Student: What is the target?

Tutor: It is a transcriptional regulator from Pseudoalteromonadaceae, or possibly one domain of it.

Student: Here is the target sequence: MKNNALKKAINIFGDQTSLSKAIGCSQQNISYWLKTGKVAADKVIPLERATGIPRYEFRPDIFPDDNDNNKRAA

The starting binder is an antibody Fv, with heavy (HC) and light (LC) chains each numbered sequentially: VH: EVQLVQSGAEVKKPGESLKISCQSSGYDFGDYYRGWVRQMPGKGLEWMGIINLYVNLPRYSPSFQGQVTISADKSISTAYLQWSSLKASDTAMYYCVRLRISSKNVFLAYWGQGTLVTVSS VL: AIQLTQSPSSLSASVGDRVTITCRASQGGIDDVAWYQQKPGKAPKLLIYDESYKPSGVPSRFSGSGSGTDFTLTISSLQPEDFATYYCQQDERLVLTFGGGTKVEIK

This is the structural model for those sequences.
């Protein structure tokens, strides 16, 4: 799903401005990523740290889903 | 192996302060949050709040805002729950939890053994 | 805030029975709920997350389903060790809400 992780991140912080301050970017950066569906590569780890959302939910093309066997049903 | 080890049971009087702890070990993906859940005797589960260990920012359930303090010491992987003045109604089991967060939900992947707090005259 | 209402609050069933527990949200917009099992004297443990995904070691007889405001936990063939209280849970901006619990007793 396009933008689900970024939308969750914004929701956790309340608005785009609050999230941008937490990860060291501008609100305009976040608005741009919502349009493109693609968070900047160098902000993925800051996003994970600030929100707890796994890096592979933001950029699976860079960070493959390390499929945790303990997390999926048989 | 992920473990959450909580401090031992407490017997306190009303008006006393208390700080209980939860030390975590083991790695799990997305290990940034610690939370607290209250269970009053014979009752269900109540969310108290969480702290993000990396940004050191607590967030409280509205029911618990101003009633407790959630804090952490990342250097020893320990979260704390603290009361400045206990009430008899604080008698409960308190569970420490480690959260997993996804775009779809937030769930409580790991639970501590619980700390029983008894507040009585 | 979103309220979760579980039903029934308690039930008794025989080994082998199919058991269904429901969790209803007071408003829509919930993507999913998680389910927990708590045995007497023990901490709760996670059963279901992300729709119907389960941690390793959770028996195949447990399944979750639902969308919108209505979610269910199903135990396809109740076993004696399934005597427990079950809770659903959702989040809204990292404020979690639990259902009131459903106590399952084995006849």
């Amino acid at each position: 799903m396009k933008n689900n992780a970024l939308k969750k991140a914004i929701n956790i912080f309340g608005d785009q401005t609050s999230l941008s301050k937490a990860i060291g970017c501008s609100q305009q950066n976040i608005s741009y990523w919502l349009k493109t569906g693609k968070v900047a590569a160098d902000k993925v780890i800051p996003l994970e740290r600030a929100t707890g959302i796994p890096r592979y939910e933001f950029r699976p093309d860079i960070f493959p889903d390390d499929n945790d066997n303990n997390k999926r049903a048989a | 192996e992920v473990q959450l080890v909580q401090s031992g049971a407490e017997v306190k009087k009303p008006g006393e302060s208390l700080k209980i702890s939860c030390q975590s070990s083991g790695y799990d993906f997305g290990d940034y949050y610690r939370g607290w859940v209250r269970q009053m005797p014979g009752k269900g589960l109540e969310w108290m709040g969480i702290i993000n260990l990396y940004v050191n920012l607590p967030r409280y359930s509205p029911s618990f805002q101003g009633q407790v303090t959630i804090s952490a010491d990342k250097s020893i992987s320990t979260a704390y729950l603290q009361w400045s003045s206990l009430k008899a109604s604080d008698t409960a089991m308190y569970y420490c939890v480690r959260l997993r967060i996804s775009s779809k939900n937030v769930f409580l992947a790991y639970w501590g053994q619980g700390t029983l707090v008894t507040v009585s005259s | 805030a979103i309220q979760l209402t579980q039903s029934p609050s308690s039930l008794s069933a025989s080994v082998g029975d199919r058991v269904t527990i429901t969790c209803r949200a007071s408003q829509g917009g919930i993507d999913d709920v998680a389910w927990y099992q708590q045995k007497p004297g023990k901490a709760p443990k996670l059963l279901i997350y992300d729709e119907s995904y389960k941690p390793s070691g959770v028996p195949s007889r447990f399944s979750g389903s639902g969308s919108g405001t209505d979610f269910t936990l199903t135990i396809s063939s109740l076993q004696p060790e399934d005597f427990a209280t079950y809770y659903c849970q959702q989040d809204e901006r990292l404020v979690l809400t639990f259902g009131g619990g459903t106590k399952v007793e084995i006849k």

Where does it sit?

Tutor: The HC loops cover target residues E48 to I53 and reach N4, A5 and E57. The LC meets target K8, N11 and R72, and both chains touch I12. All structures and outcomes here come from prediction rather than measurement, so real binding may differ.

Student: What happens with HC R to F at position 59 and I to W at position 101?

Tutor: The design scores far below the start. R59 hydrogen-bonds to the backbone of target I12, and I101 rests against target G52 and I53. The variant has no reliable placement. Phenylalanine cannot make that bond and tryptophan may be too large, but their effects cannot be separated.

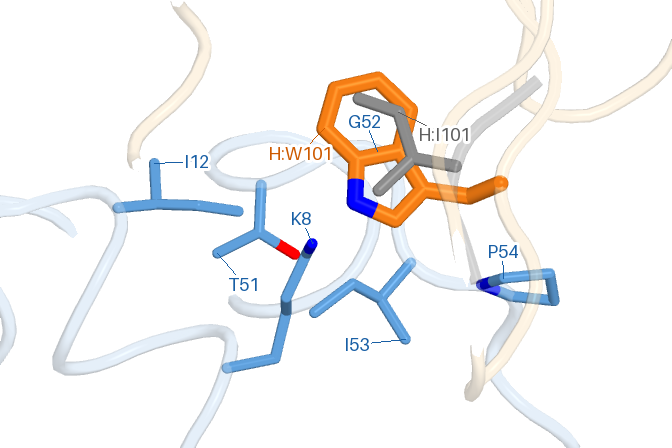
HC I to W at position 101, overlaid on the earlier pose near target G52 and I53, with the old side chain gray, the new orange and the target blue. Here and below, any dashes link polar atoms that lie close in one sampled model; the text counts only contacts that most of the models share.

Student: And HC D to T at position 28?

Tutor: Predicted binding is about the same, so the start remains the current lead. This CDR-H1 aspartate only grazes target K71, and threonine makes no lasting contact, so little seems at stake.

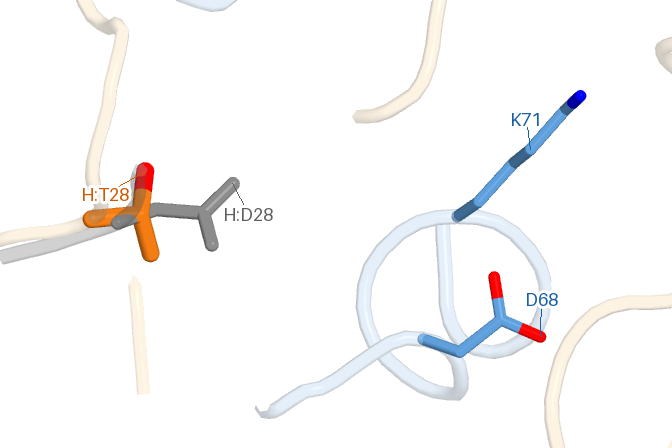
HC D to T at position 28, with target D68 and K71.

Student: What about HC N to H at position 52, with LC R to K at position 93 and L to F at position 94?

Tutor: That is a far poorer predicted binder. HC N52 hydrogen-bonds to the backbone of target R49 and A50, while LC R93 and L94 lie against target N11 and I12. The new complex is too uncertain to show which change matters.

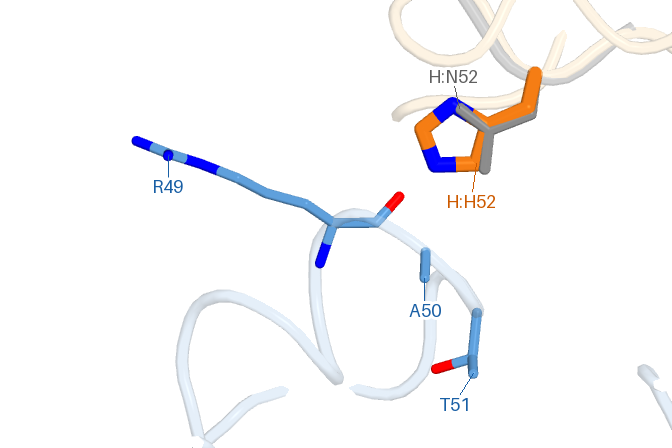
HC N to H at position 52, overlaid on the earlier pose beside target R49, A50 and T51.

Student: How do HC F to Y at position 29 and I to N at position 101 fare?

Tutor: They underperform in silico. HC F29 leans on target R55 and I101 on G52 and I53, but the variant's position is unresolved. Both substitutions add polarity, which may suit those packing contacts poorly.

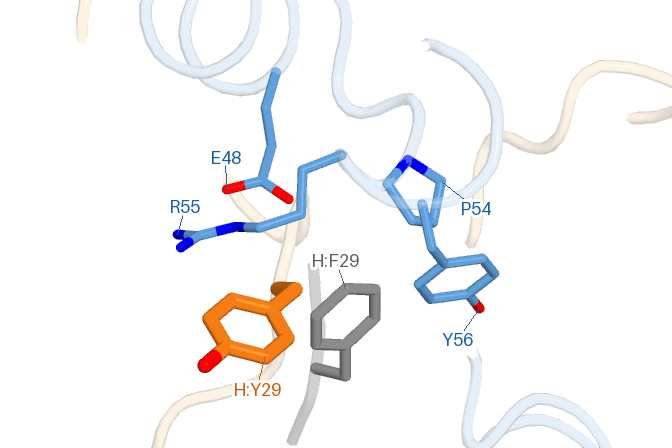
HC F to Y at position 29, near target E48 and R55.

Student: What of HC I to V at position 101 with LC P to Q at position 55?

Tutor: This design is predicted to bind more tightly and becomes the current lead. The smaller valine keeps the contacts with target G52 and I53, and neither LC residue touches the target steadily. The contacts leave the gain unexplained.

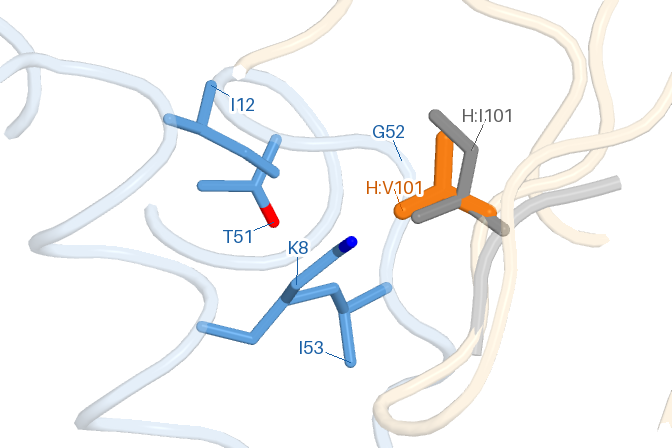
HC I to V at position 101, beside target G52 and I53.

Student: And LC E to A at position 51?

Tutor: It outperforms the current lead in silico and is carried forward. Neither side chain has a stable target contact, so the effect is presumably indirect. Elsewhere, HC Y33 gains a hydrogen bond to the backbone of target T51, while HC V101 loses target I53.

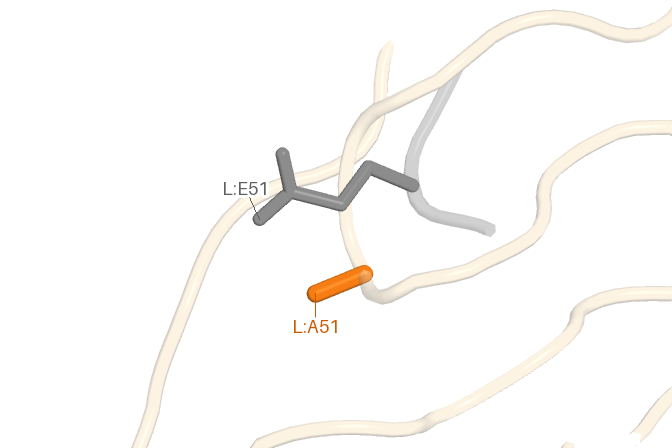
LC E to A at position 51, with no target residue near enough to draw.

Student: What about HC Y to W at position 33, N to H at position 52 and S to R at position 102?

Tutor: Together they are expected to enhance affinity, and all are kept. W33 retains the backbone bond to target T51, gives up the one to A50 and reaches I12. H52 preserves the backbone bonds to target R49 and A50, so histidine is workable here despite its earlier showing. R102 settles against target P54, which serine only brushed.

The binder also shifts: HC Y32 loses target E48 and G52, while HC V101 regains I53. Larger side chains may cover this surface better, though none earns individual credit.

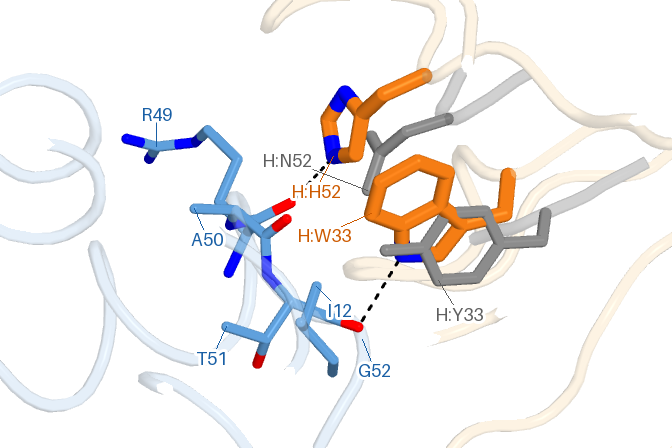
HC Y to W at position 33 and N to H at position 52, with target I12, R49, A50 and T51.

Student: How about HC W to H at position 33 and V to E at position 101, plus LC K to W at position 54?

Tutor: Predicted binding is much weaker, with no trustworthy placement. LC K54 has no regular contact to lose. Histidine may fall short of target I12, and glutamate puts a charge where valine meets target G52 and I53, plausibly an unfavorable burial.

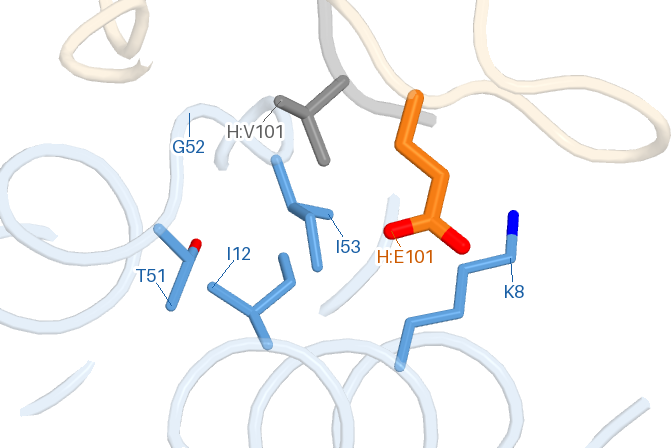
HC V to E at position 101, near target G52 and I53.

Student: And HC Y to P at position 32 and L to F at position 57, with LC D to S at position 91?

Tutor: This scores far below the current lead. P32 trades target R49 for T51 and G52, F57 reaches target F13, and HC V101 loses G52. In CDR-L3, serine gives up the salt bridge to target K8, a loss that may outweigh the new packing.

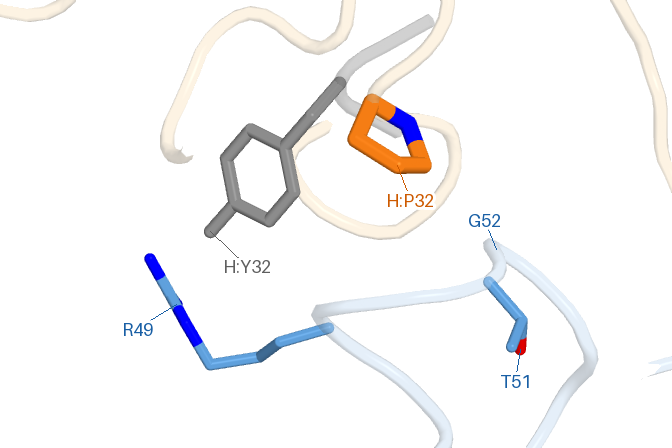
HC Y to P at position 32, with target R49, T51 and G52.

Student: What does HC S to K at position 103 do?

Tutor: It is expected to reduce affinity sharply. This CDR-H3 serine nestles against target N4 and A5 and hydrogen-bonds to E57 through both backbone and side chain. With lysine, no dependable arrangement emerges. Its charge might seem to suit E57, but it is probably too long for the space.

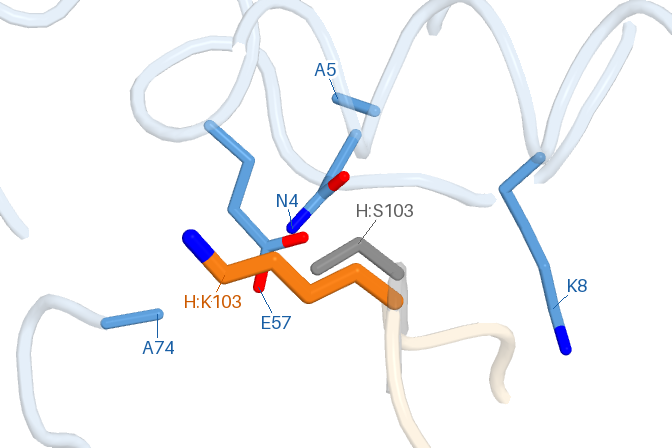
HC S to K at position 103, among target N4, A5 and E57.

Student: What about HC F to Y at position 29, R to M at position 102 and S to Q at position 103?

Tutor: The design underperforms badly in silico. Y29 exchanges target R49 for R55, and M102 loses the packing against target P54. Q103 keeps the backbone bond to target E57 but loses the side-chain bond and the A5 contact, again suggesting a tight space. A new salt bridge from LC D31 to target K8 apparently cannot compensate.

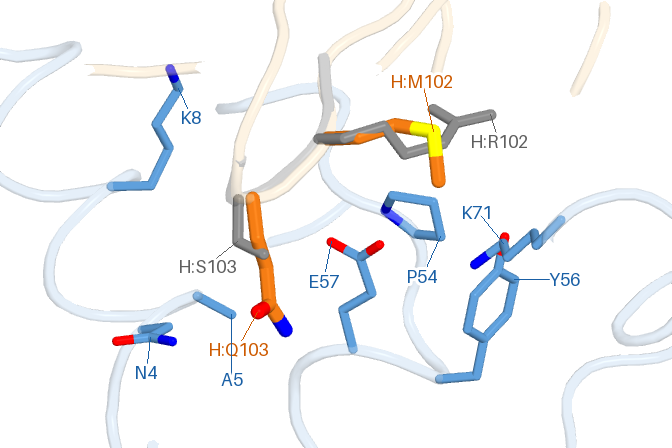
HC R to M at position 102 and S to Q at position 103, with target N4, A5, P54 and E57.

Student: And HC G to V at position 30 and W to M at position 33, with LC D to W at position 91?

Tutor: That is a poorer predicted binder. V30 loses glycine's faint contacts, and M33 still meets target I12 but drops the T51 bond. LC W91 replaces the K8 salt bridge with a hydrogen bond to target N11. The binder moves, adding some packing but breaking HC R59's bond to target I12. The lost polar contacts may be the cost.

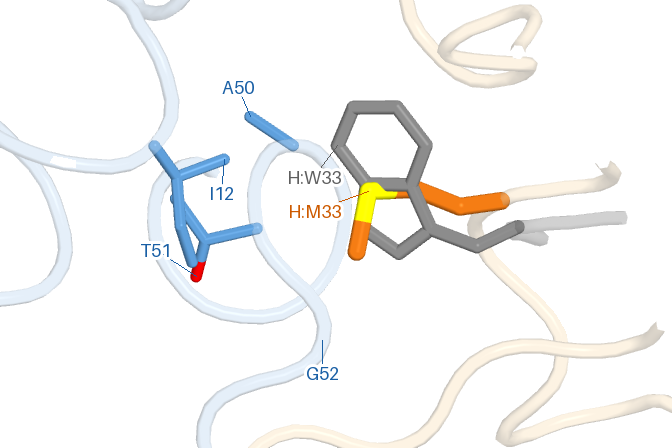
HC W to M at position 33, near target I12 and T51.

Student: How does HC V to Y at position 101 fare with LC Y to F at position 53 and R to Y at position 93?

Tutor: It is predicted to bind far more weakly, and its placement is uncertain. LC Y53 only skims target K71, while LC R93 rests on N11. Tyrosine may crowd target G52 and I53 where valine fits, although the LC changes could contribute.

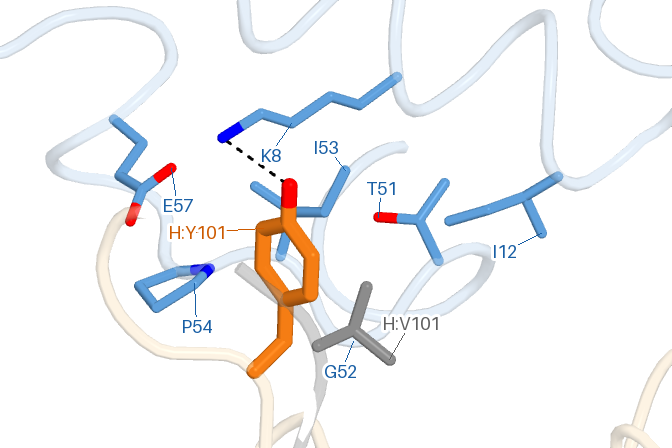
HC V to Y at position 101, near target G52, I53 and P54.

Student: And HC V to W at position 106?

Tutor: It scores far below the current lead. Valine scarcely meets target K8, yet tryptophan leaves no convincing complex. Its bulk may disturb CDR-H3 or the nearby interface.

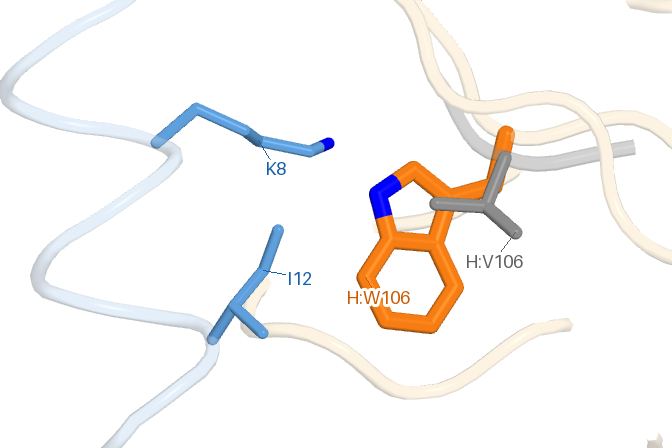
HC V to W at position 106, with target K8 and I12.

Student: What about HC Y to P at position 32, K to Y at position 104 and N to G at position 105?

Tutor: This is a better predicted binder and becomes the current lead. Lysine 104 has no steady contact, whereas Y104 hydrogen-bonds to the backbone of target N70 and lies against R72. G105 drops a marginal contact with target K8, and P32 moves from target R49 to G52.

As the binder shifts, HC R100, HC F107 and LC Y49 also engage target N70, while HC F29 loses E48 and R49, and HC W33 loses I12. Gripping the target's C-terminal tail may explain the gain, but no substitution is isolated.

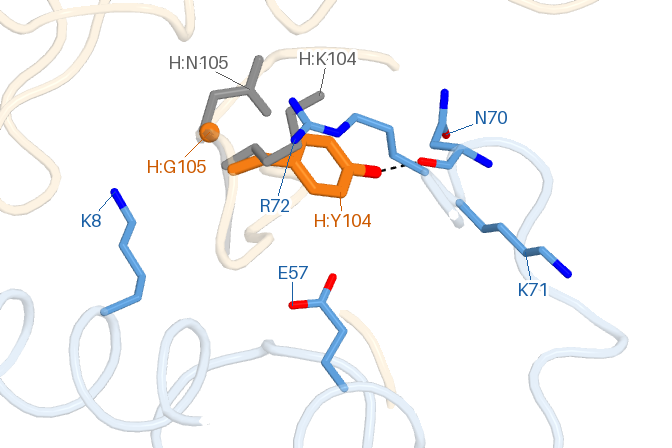
HC K to Y at position 104 and N to G at position 105, with target K8, N70 and R72.

Student: Which design is best overall?

Tutor: That last one, which scores far above the start and has a confidently predicted interface: VH: EVQLVQSGAEVKKPGESLKISCQSSGYDFGDPWRGWVRQMPGKGLEWMGIIHLYVNLPRYSPSFQGQVTISADKSISTAYLQWSSLKASDTAMYYCVRLRVRSYGVFLAYWGQGTLVTVSS VL: AIQLTQSPSSLSASVGDRVTITCRASQGGIDDVAWYQQKPGKAPKLLIYDASYKQSGVPSRFSGSGSGTDFTLTISSLQPEDFATYYCQQDERLVLTFGGGTKVEIK

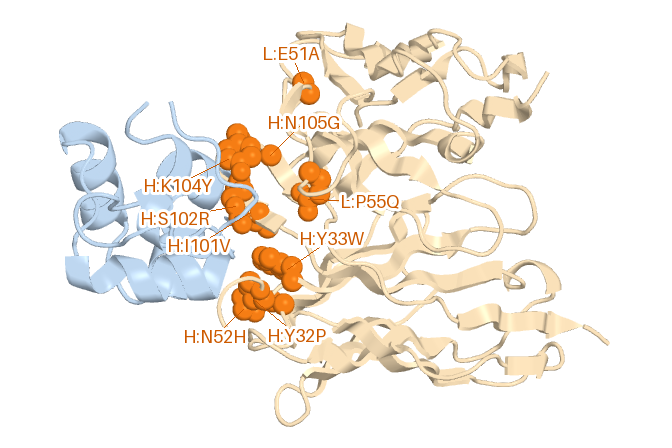
The final complex, with the target pale blue, the binder pale orange and side chains that differ from the start as orange spheres.

Student: So what does this target want?

Tutor: The predictions favor a small hydroxyl at HC 103 for target E57, a compact hydrophobic residue at HC 101 for I53, and an acid at LC 91 for K8. They also favor hydrogen-bond donors at HC 33, 52 and 59, here tryptophan, histidine and arginine, for the backbone of target R49 to T51 and I12. LC R93 and L94 cover target N11 and I12.

At the tail, the favored design pairs HC R102 with target D68 and LC D50 with R72, while HC R100, HC Y104 and LC Q55 hydrogen-bond to N70.

The clearest things to avoid are lysine at HC 103 and tryptophan at HC 106. Bulky or polar residues at HC 101 and losing the acid at LC 91 also look unfavorable, though that evidence comes only from combined substitutions.